Q: The target is a cyclase from Actinomycetota: MGSAEEAVVRRFYEEMNNDRKNEIAAELFSSDHEMHDPQVPGGPGPAGMAAAIAAYQDGVDGHWNIEEMFSAGDRVVVRWTGTGTHVGEMNGIPPTGNTIRVDAISIHRLADGKIAETWQVWDTLGFLQQLGAVPTS

The starting minibinder is: MKYTEEQKKAFMEQTKSSLQKMKDSGIPDEILEKVKDFVKDELEKKFGLSPAAMKEFEEFLDYLS

Computed backbone of the complex, before any changes:
Amino acid sequence: MGSAEEAVVRRFYEEMNNDRKNEIAAELFSSDHEMHDPQVPGGPGPAGMAAAIAAYQDGVDGHWNIEEMFSAGDRVVVRWTGTGTHVGEMNGIPPTGNTIRVDAISIHRLADGKIAETWQVWDTLGFLQQLGAVPTS
Amino acid sequence: MKYTEEQKKAFMEQTKSSLQKMKDSGIPDEILEKVKDFVKDELEKKFGLSPAAMKEFEEFLDYLS
Repeated sequence: MGSAEEAVVRRFYEEMNNDRKNEIAAELFSSDHEMHDPQVPGGPGPAGMAAAIAAYQDGVDGHWNIEEMFSAGDRVVVRWTGTGTHVGEMNGIPPTGNTIRVDAISIHRLADGKIAETWQVWDTLGFLQQLGAVPTS
Repeated sequence: MKYTEEQKKAFMEQTKSSLQKMKDSGIPDEILEKVKDFVKDELEKKFGLSPAAMKEFEEFLDYLS
């Protein structure tokens, strides 16, 4: 069944990311959690995930919007949209006030009631362009 | 969106690598197909790839199947 696993993943997006309760990372992520997207900063485990999320929270005043969530086997899939405003330093880029909107899909593997692995694909070039790191013309 | 050809190529290679990792992880086929659809839609709508580049990427997606 996927409902308990989906609830853990939903807490990541809604409580940790959106409500900025990064202290719950160890409740949600396994100690050996691996993020397979090399564009995401931080390191393994809950501390690495909390650091990565904090970096995005500090740079962008925004929201992770769940568009679709479903599970198959031990995987929970989230299609989400990141929206917000570039208000802090991000990837070495000073705040621009630009509107941020990126589309993403993440896959989370659940083990023992926690997120053990994460894969994702998202519009990283669009994100950098919105931050002002890539010329528009 | 205006990207150099080198930026487009780098993004495509990173995307292929991510999709390969997902396949290698043993994700169910139904999840992989949804991810492929998402990526294809994003590339078509946002990156202005040439028809040749899109065909090459679609061939990679078929290879993953």

A: Every structure and binding outcome here is computed from a predicted interface rather than measured.

Q: Suppose the binder carries K21F in helix 1. Is it a poorer binder?

A: No, it is predicted to be about as good. Lys21 only grazes the target's His36 and Trp119. Phenylalanine rests against both, but hydrogen bonds lost elsewhere may offset that. The starting design remains the baseline.

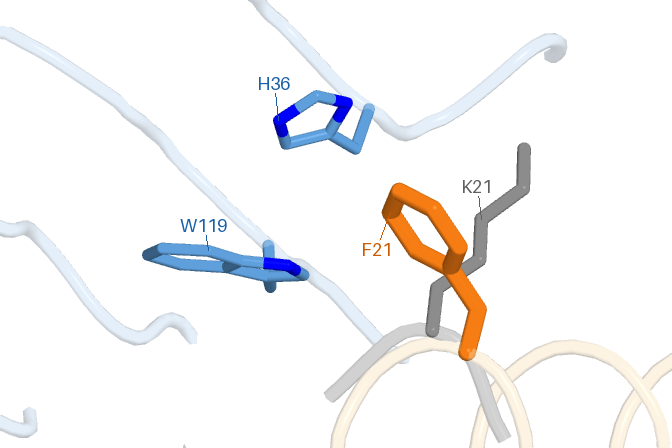
K21F beside target His36 and Trp119, with the old side chain gray, the new one orange and target residues blue. Dashes in these pictures mark polar contacts in a single prediction; the text counts only contacts that most of the models share.

Q: Does the K34L variant, in helix 2, bind more tightly?

A: No, predicted binding is weaker. Leucine keeps lysine's contact with target Phe70 but cannot form its salt bridge to target Glu68. That may matter in this baseline, though other contacts disappear too.

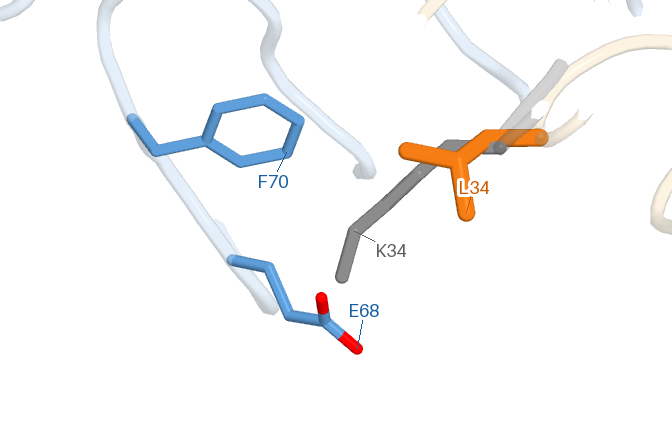
K34L with target Glu68 and Phe70.

Q: Predict the consequence of F47Y, in helix 2, for target engagement.

A: Probably much stronger engagement. Phe47 lies against the target's Asp123 and Leu125. Tyrosine keeps the Leu125 contact and hydrogen-bonds to Asp123 and the backbone of target Gly126, so its hydroxyl seems to suit the polar edge of this patch. F47Y joins the baseline.

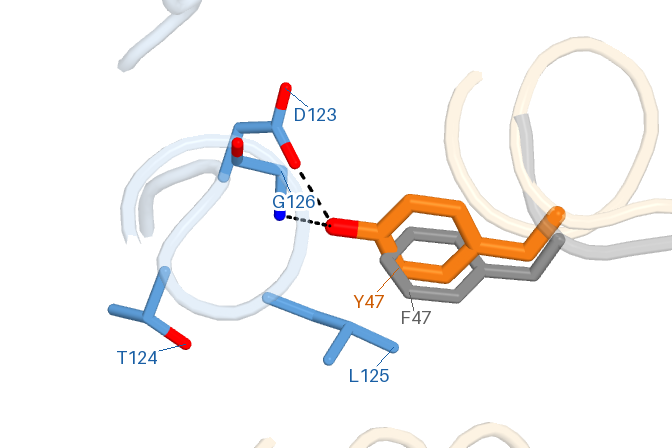
F47Y with target Asp123, Thr124, Leu125 and Gly126.

Q: Is K34E an upgrade over that baseline?

A: No, it is a predicted sideways move. Lys34 now touches target Phe70 without the salt bridge, and glutamate does likewise, which may explain why reversing the charge is tolerated. Lys34 stays.

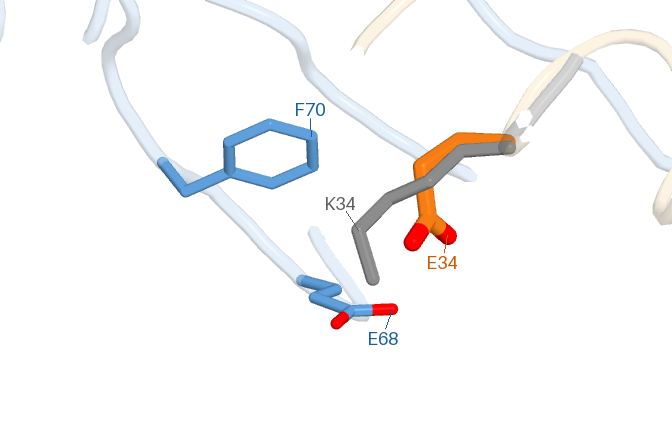
K34E with target Glu68 and Phe70.

Q: Suppose K46Y is present in helix 2. Does binding suffer?

A: Yes, greatly, by prediction. Lys46 forms salt bridges with the target's Asp103 and Asp123, whereas tyrosine only brushes Asp103. This acidic patch appears to favor a positive charge.

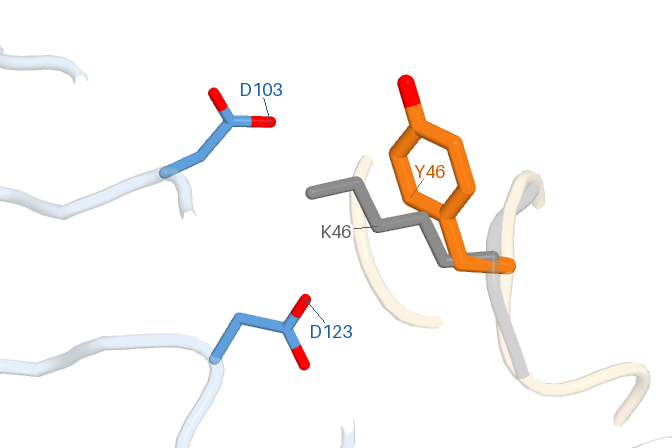
K46Y with target Asp103 and Asp123.

Q: Does S18V, in helix 1, tighten binding?

A: No, modelled binding is far weaker. Ser18 scarcely meets the target's Gln120 and Val121. Valine presses against Val121, while the binder's Gln14 and Lys21 lose hydrogen bonds to the target. The branched side chain may be too bulky here.

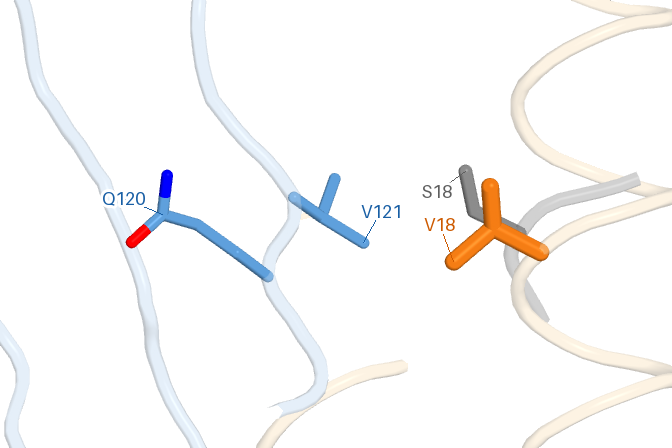
S18V with target Gln120 and Val121.

Q: What should S25D with E42L do to engagement?

A: Probably strengthen it. In helix 1, Asp25 keeps serine's hydrogen bond and packing with target Trp119. In helix 2, Glu42 sits near the like-charged Asp103 and Asp123 of the target, whereas leucine simply rests on Asp123. Relieved repulsion is plausible, but neither substitution is tested alone. Both enter the baseline, although binder Lys46 loses its bridge to Asp103.

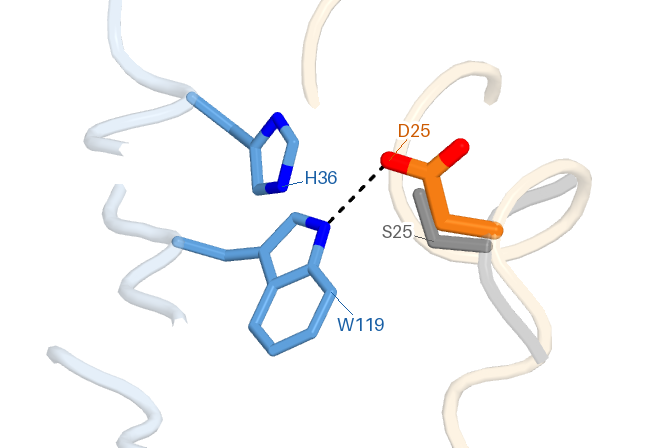
S25D with target His36 and Trp119.

Q: Is V35Y with F38Y, both in helix 2, an upgrade?

A: No, it is a large predicted downgrade. Val35 touches target Ile105, and Phe38 covers target Asp103, Ala104, Ile105 and Val121. The tyrosines add hydrogen bonds to the target's backbone, but the binder's Gln7, Phe11 and Gln14 each lose a contact. The added bulk may shift the binder, though neither substitution can be blamed alone.

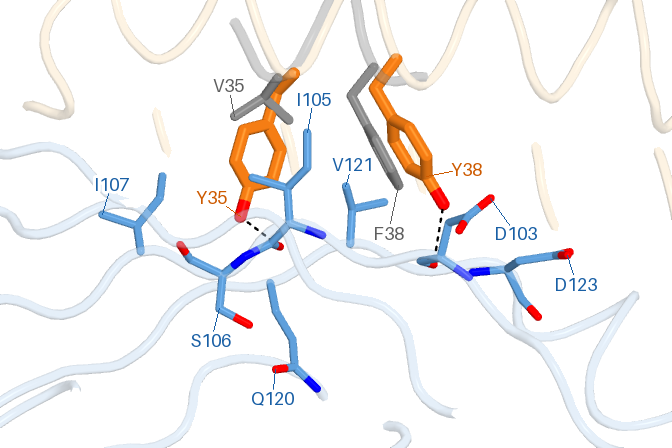
V35Y and F38Y with target residues including Asp103, Ile105, Ser106 and Asp123.

Q: Suppose L42N and Y47L come together. Is the binder poorer?

A: Yes, it is expected to be. Asn42 gives up leucine's contact with target Asp123. Leu47 loses tyrosine's hydrogen bonds and hardly reaches target Leu125. Either loss could contribute.

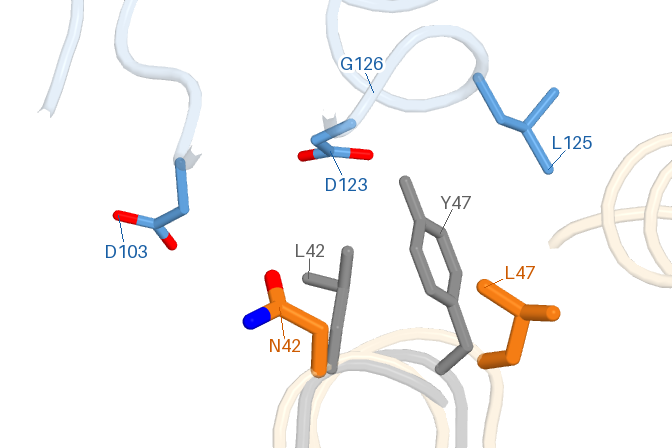
L42N and Y47L with target Asp103, Asp123, Leu125 and Gly126.

Q: Does Y3D, in the binder's opening loop, give tighter binding?

A: No, computed binding is essentially unchanged. Tyr3 leans on the target's Leu125 and Gln129, while aspartate finds no lasting partner. Binder Thr4 gains a hydrogen bond to target Ser137, perhaps compensating. The baseline stands.

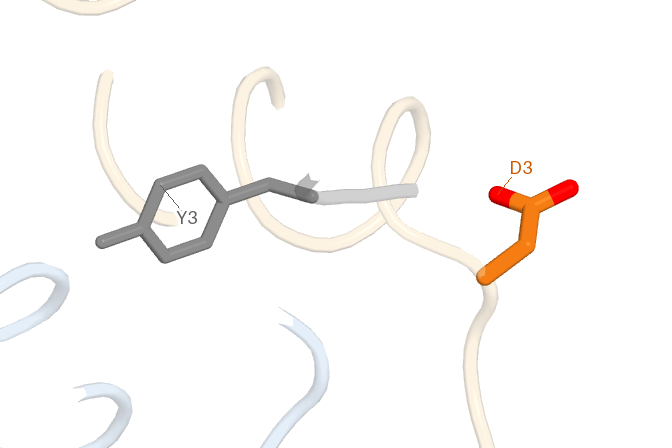
Y3D, with the old binder laid onto the new pose and no target residue near enough to draw.

Q: Predict the effect of Q7E with K23Y, both in helix 1.

A: Probably no change in engagement. Glu7 touches the target's Leu125 and Val134 just as glutamine does, and neither lysine nor tyrosine at position 23 holds a target contact. Neither substitution is kept.

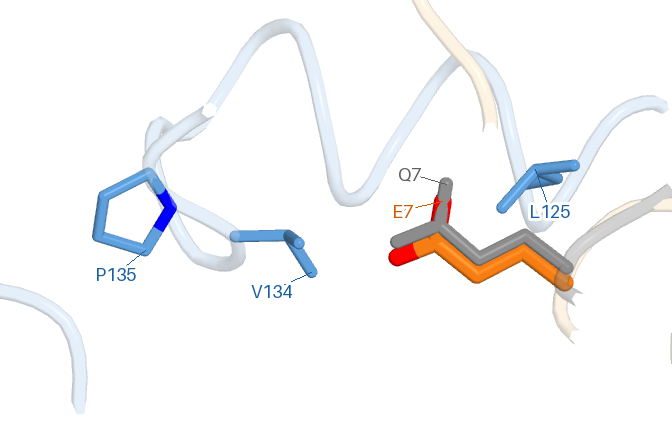
Q7E with target Leu125, Val134 and Pro135.

Q: Is F38I an upgrade?

A: No, it is a predicted downgrade. Isoleucine retains target Ile105 and reaches target Arg79, but loses phenylalanine's contacts with Asp103, Ala104 and Val121. A broad ring probably covers these target strands better.

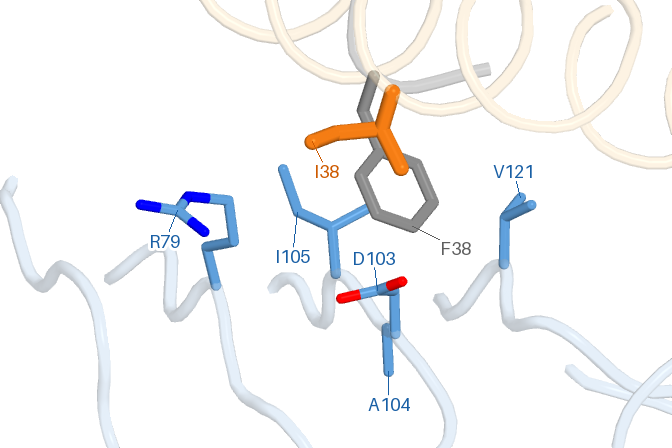
F38I with target Arg79, Asp103, Ala104, Ile105 and Val121.

Q: Suppose the binder has Y3F and Q14H. Does it bind less well?

A: No, about as well in the model. Phe3 keeps tyrosine's contacts and adds target Gly126. In helix 1, His14 only skims the target's Gln39 and Thr124, losing glutamine's hydrogen bond to the latter. The effects may be small or may cancel, and the baseline holds.

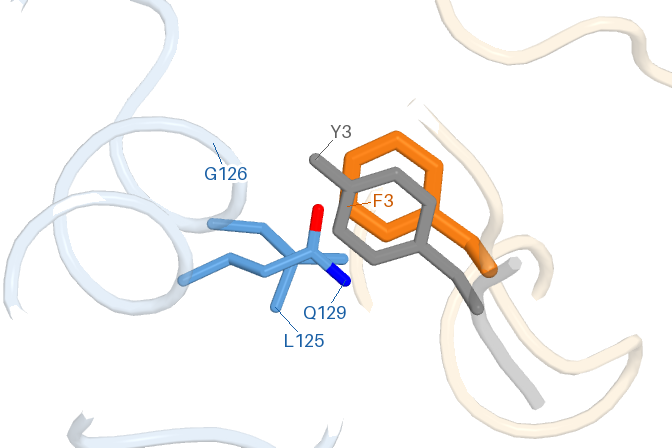
Y3F with target Leu125, Gly126 and Gln129.

Q: Does the variant with Q7W and E30V bind more tightly?

A: No, predicted binding is much the same. Trp7 keeps target Val134 and trades target Leu125 for Pro135. In helix 2, Val30 loses most of glutamate's contact with target Ala72. Neither is carried forward.

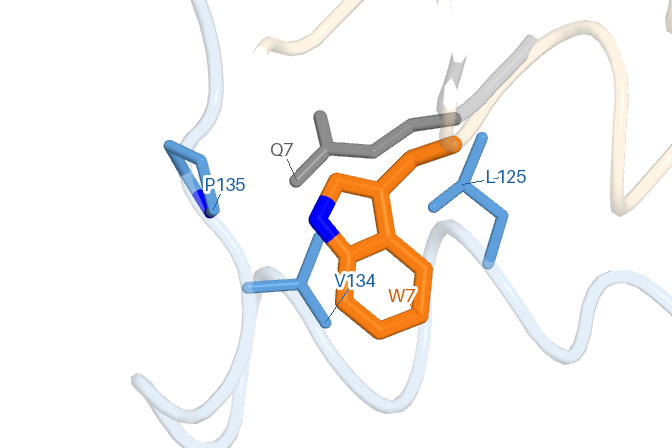
Q7W with target Leu125, Val134 and Pro135.

Q: What is the likely consequence of F38W?

A: Probably unchanged engagement. Tryptophan covers the same target residues as phenylalanine, namely Asp103, Ala104, Ile105 and Val121, which fits a preference for a broad aromatic face. Phe38 stays.

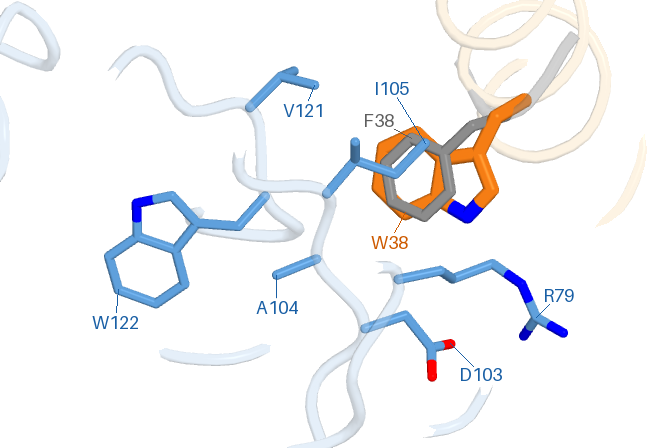
F38W with target Arg79, Asp103, Ala104, Ile105, Val121 and Trp122.

Q: Is Y47W an upgrade?

A: No, it is a sideways move by prediction. Tryptophan loses the bond to target Gly126 but still touches target Leu125 and hydrogen-bonds to target Asp123. An aromatic hydrogen-bond donor may be what counts. Tyr47 stays.

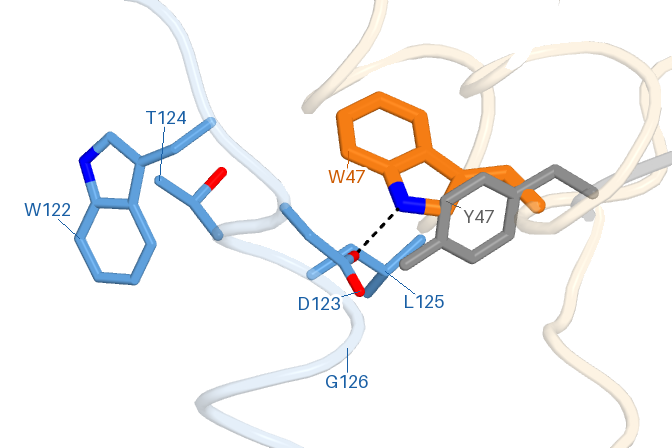
Y47W with target Trp122, Asp123, Thr124, Leu125 and Gly126.

Q: Suppose K34A is present. Is the binder poorer?

A: No, it is predicted to be about as good. Even alanine keeps lysine's contact with target Phe70, and this baseline has no Glu68 salt bridge to lose. The substitution is not kept.

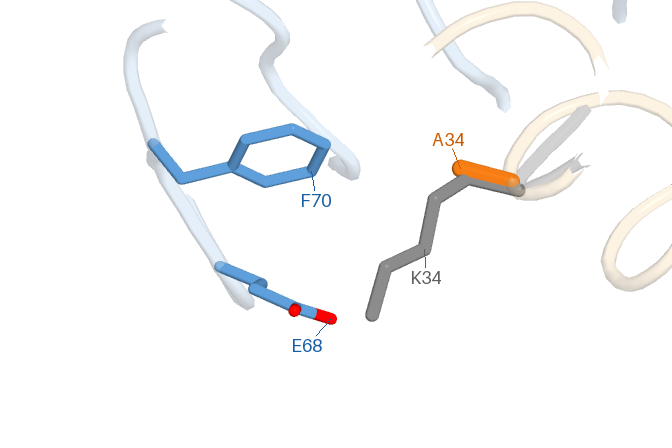
K34A with target Glu68 and Phe70.

Q: Which design ranks best overall?

A: The one carrying S25D, E42L and F47Y, predicted to bind far better than the start: MKYTEEQKKAFMEQTKSSLQKMKDDGIPDEILEKVKDFVKDLLEKKYGLSPAAMKEFEEFLDYLS

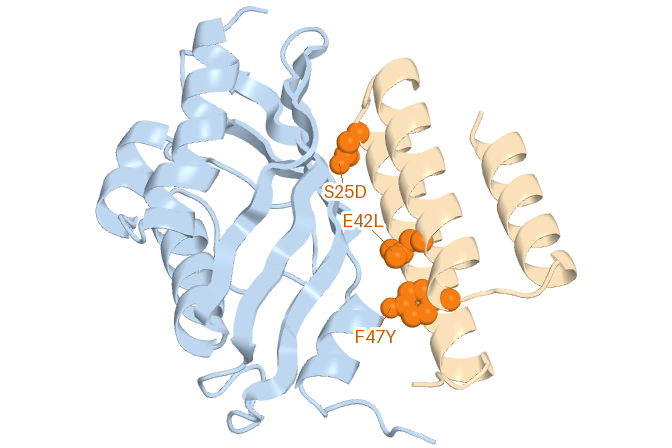
The final complex, with the target pale blue, the binder pale orange and the S25D, E42L and F47Y side chains as orange spheres.

Q: What does this target want from a binder?

A: The predictions favor an aromatic hydrogen-bond donor at binder position 47, against target Asp123 and Leu125, and phenylalanine or tryptophan at 38, across target Ile105 and Val121. Near the target's acidic Asp103 and Asp123, they favor lysine at 46 and uncharged leucine at 42, though leucine's gain is seen only together with Asp25. Position 18 seems to need a small side chain.

Binder positions 3 and 7 tolerate varied chemistry, as does 34 once Tyr47 is present. The predictions argue against valine at 18, isoleucine at 38, tyrosine at 46, paired tyrosines at 35 and 38, and Asn42 with Leu47. Extra contacts at one position are no guarantee of a better predicted interface.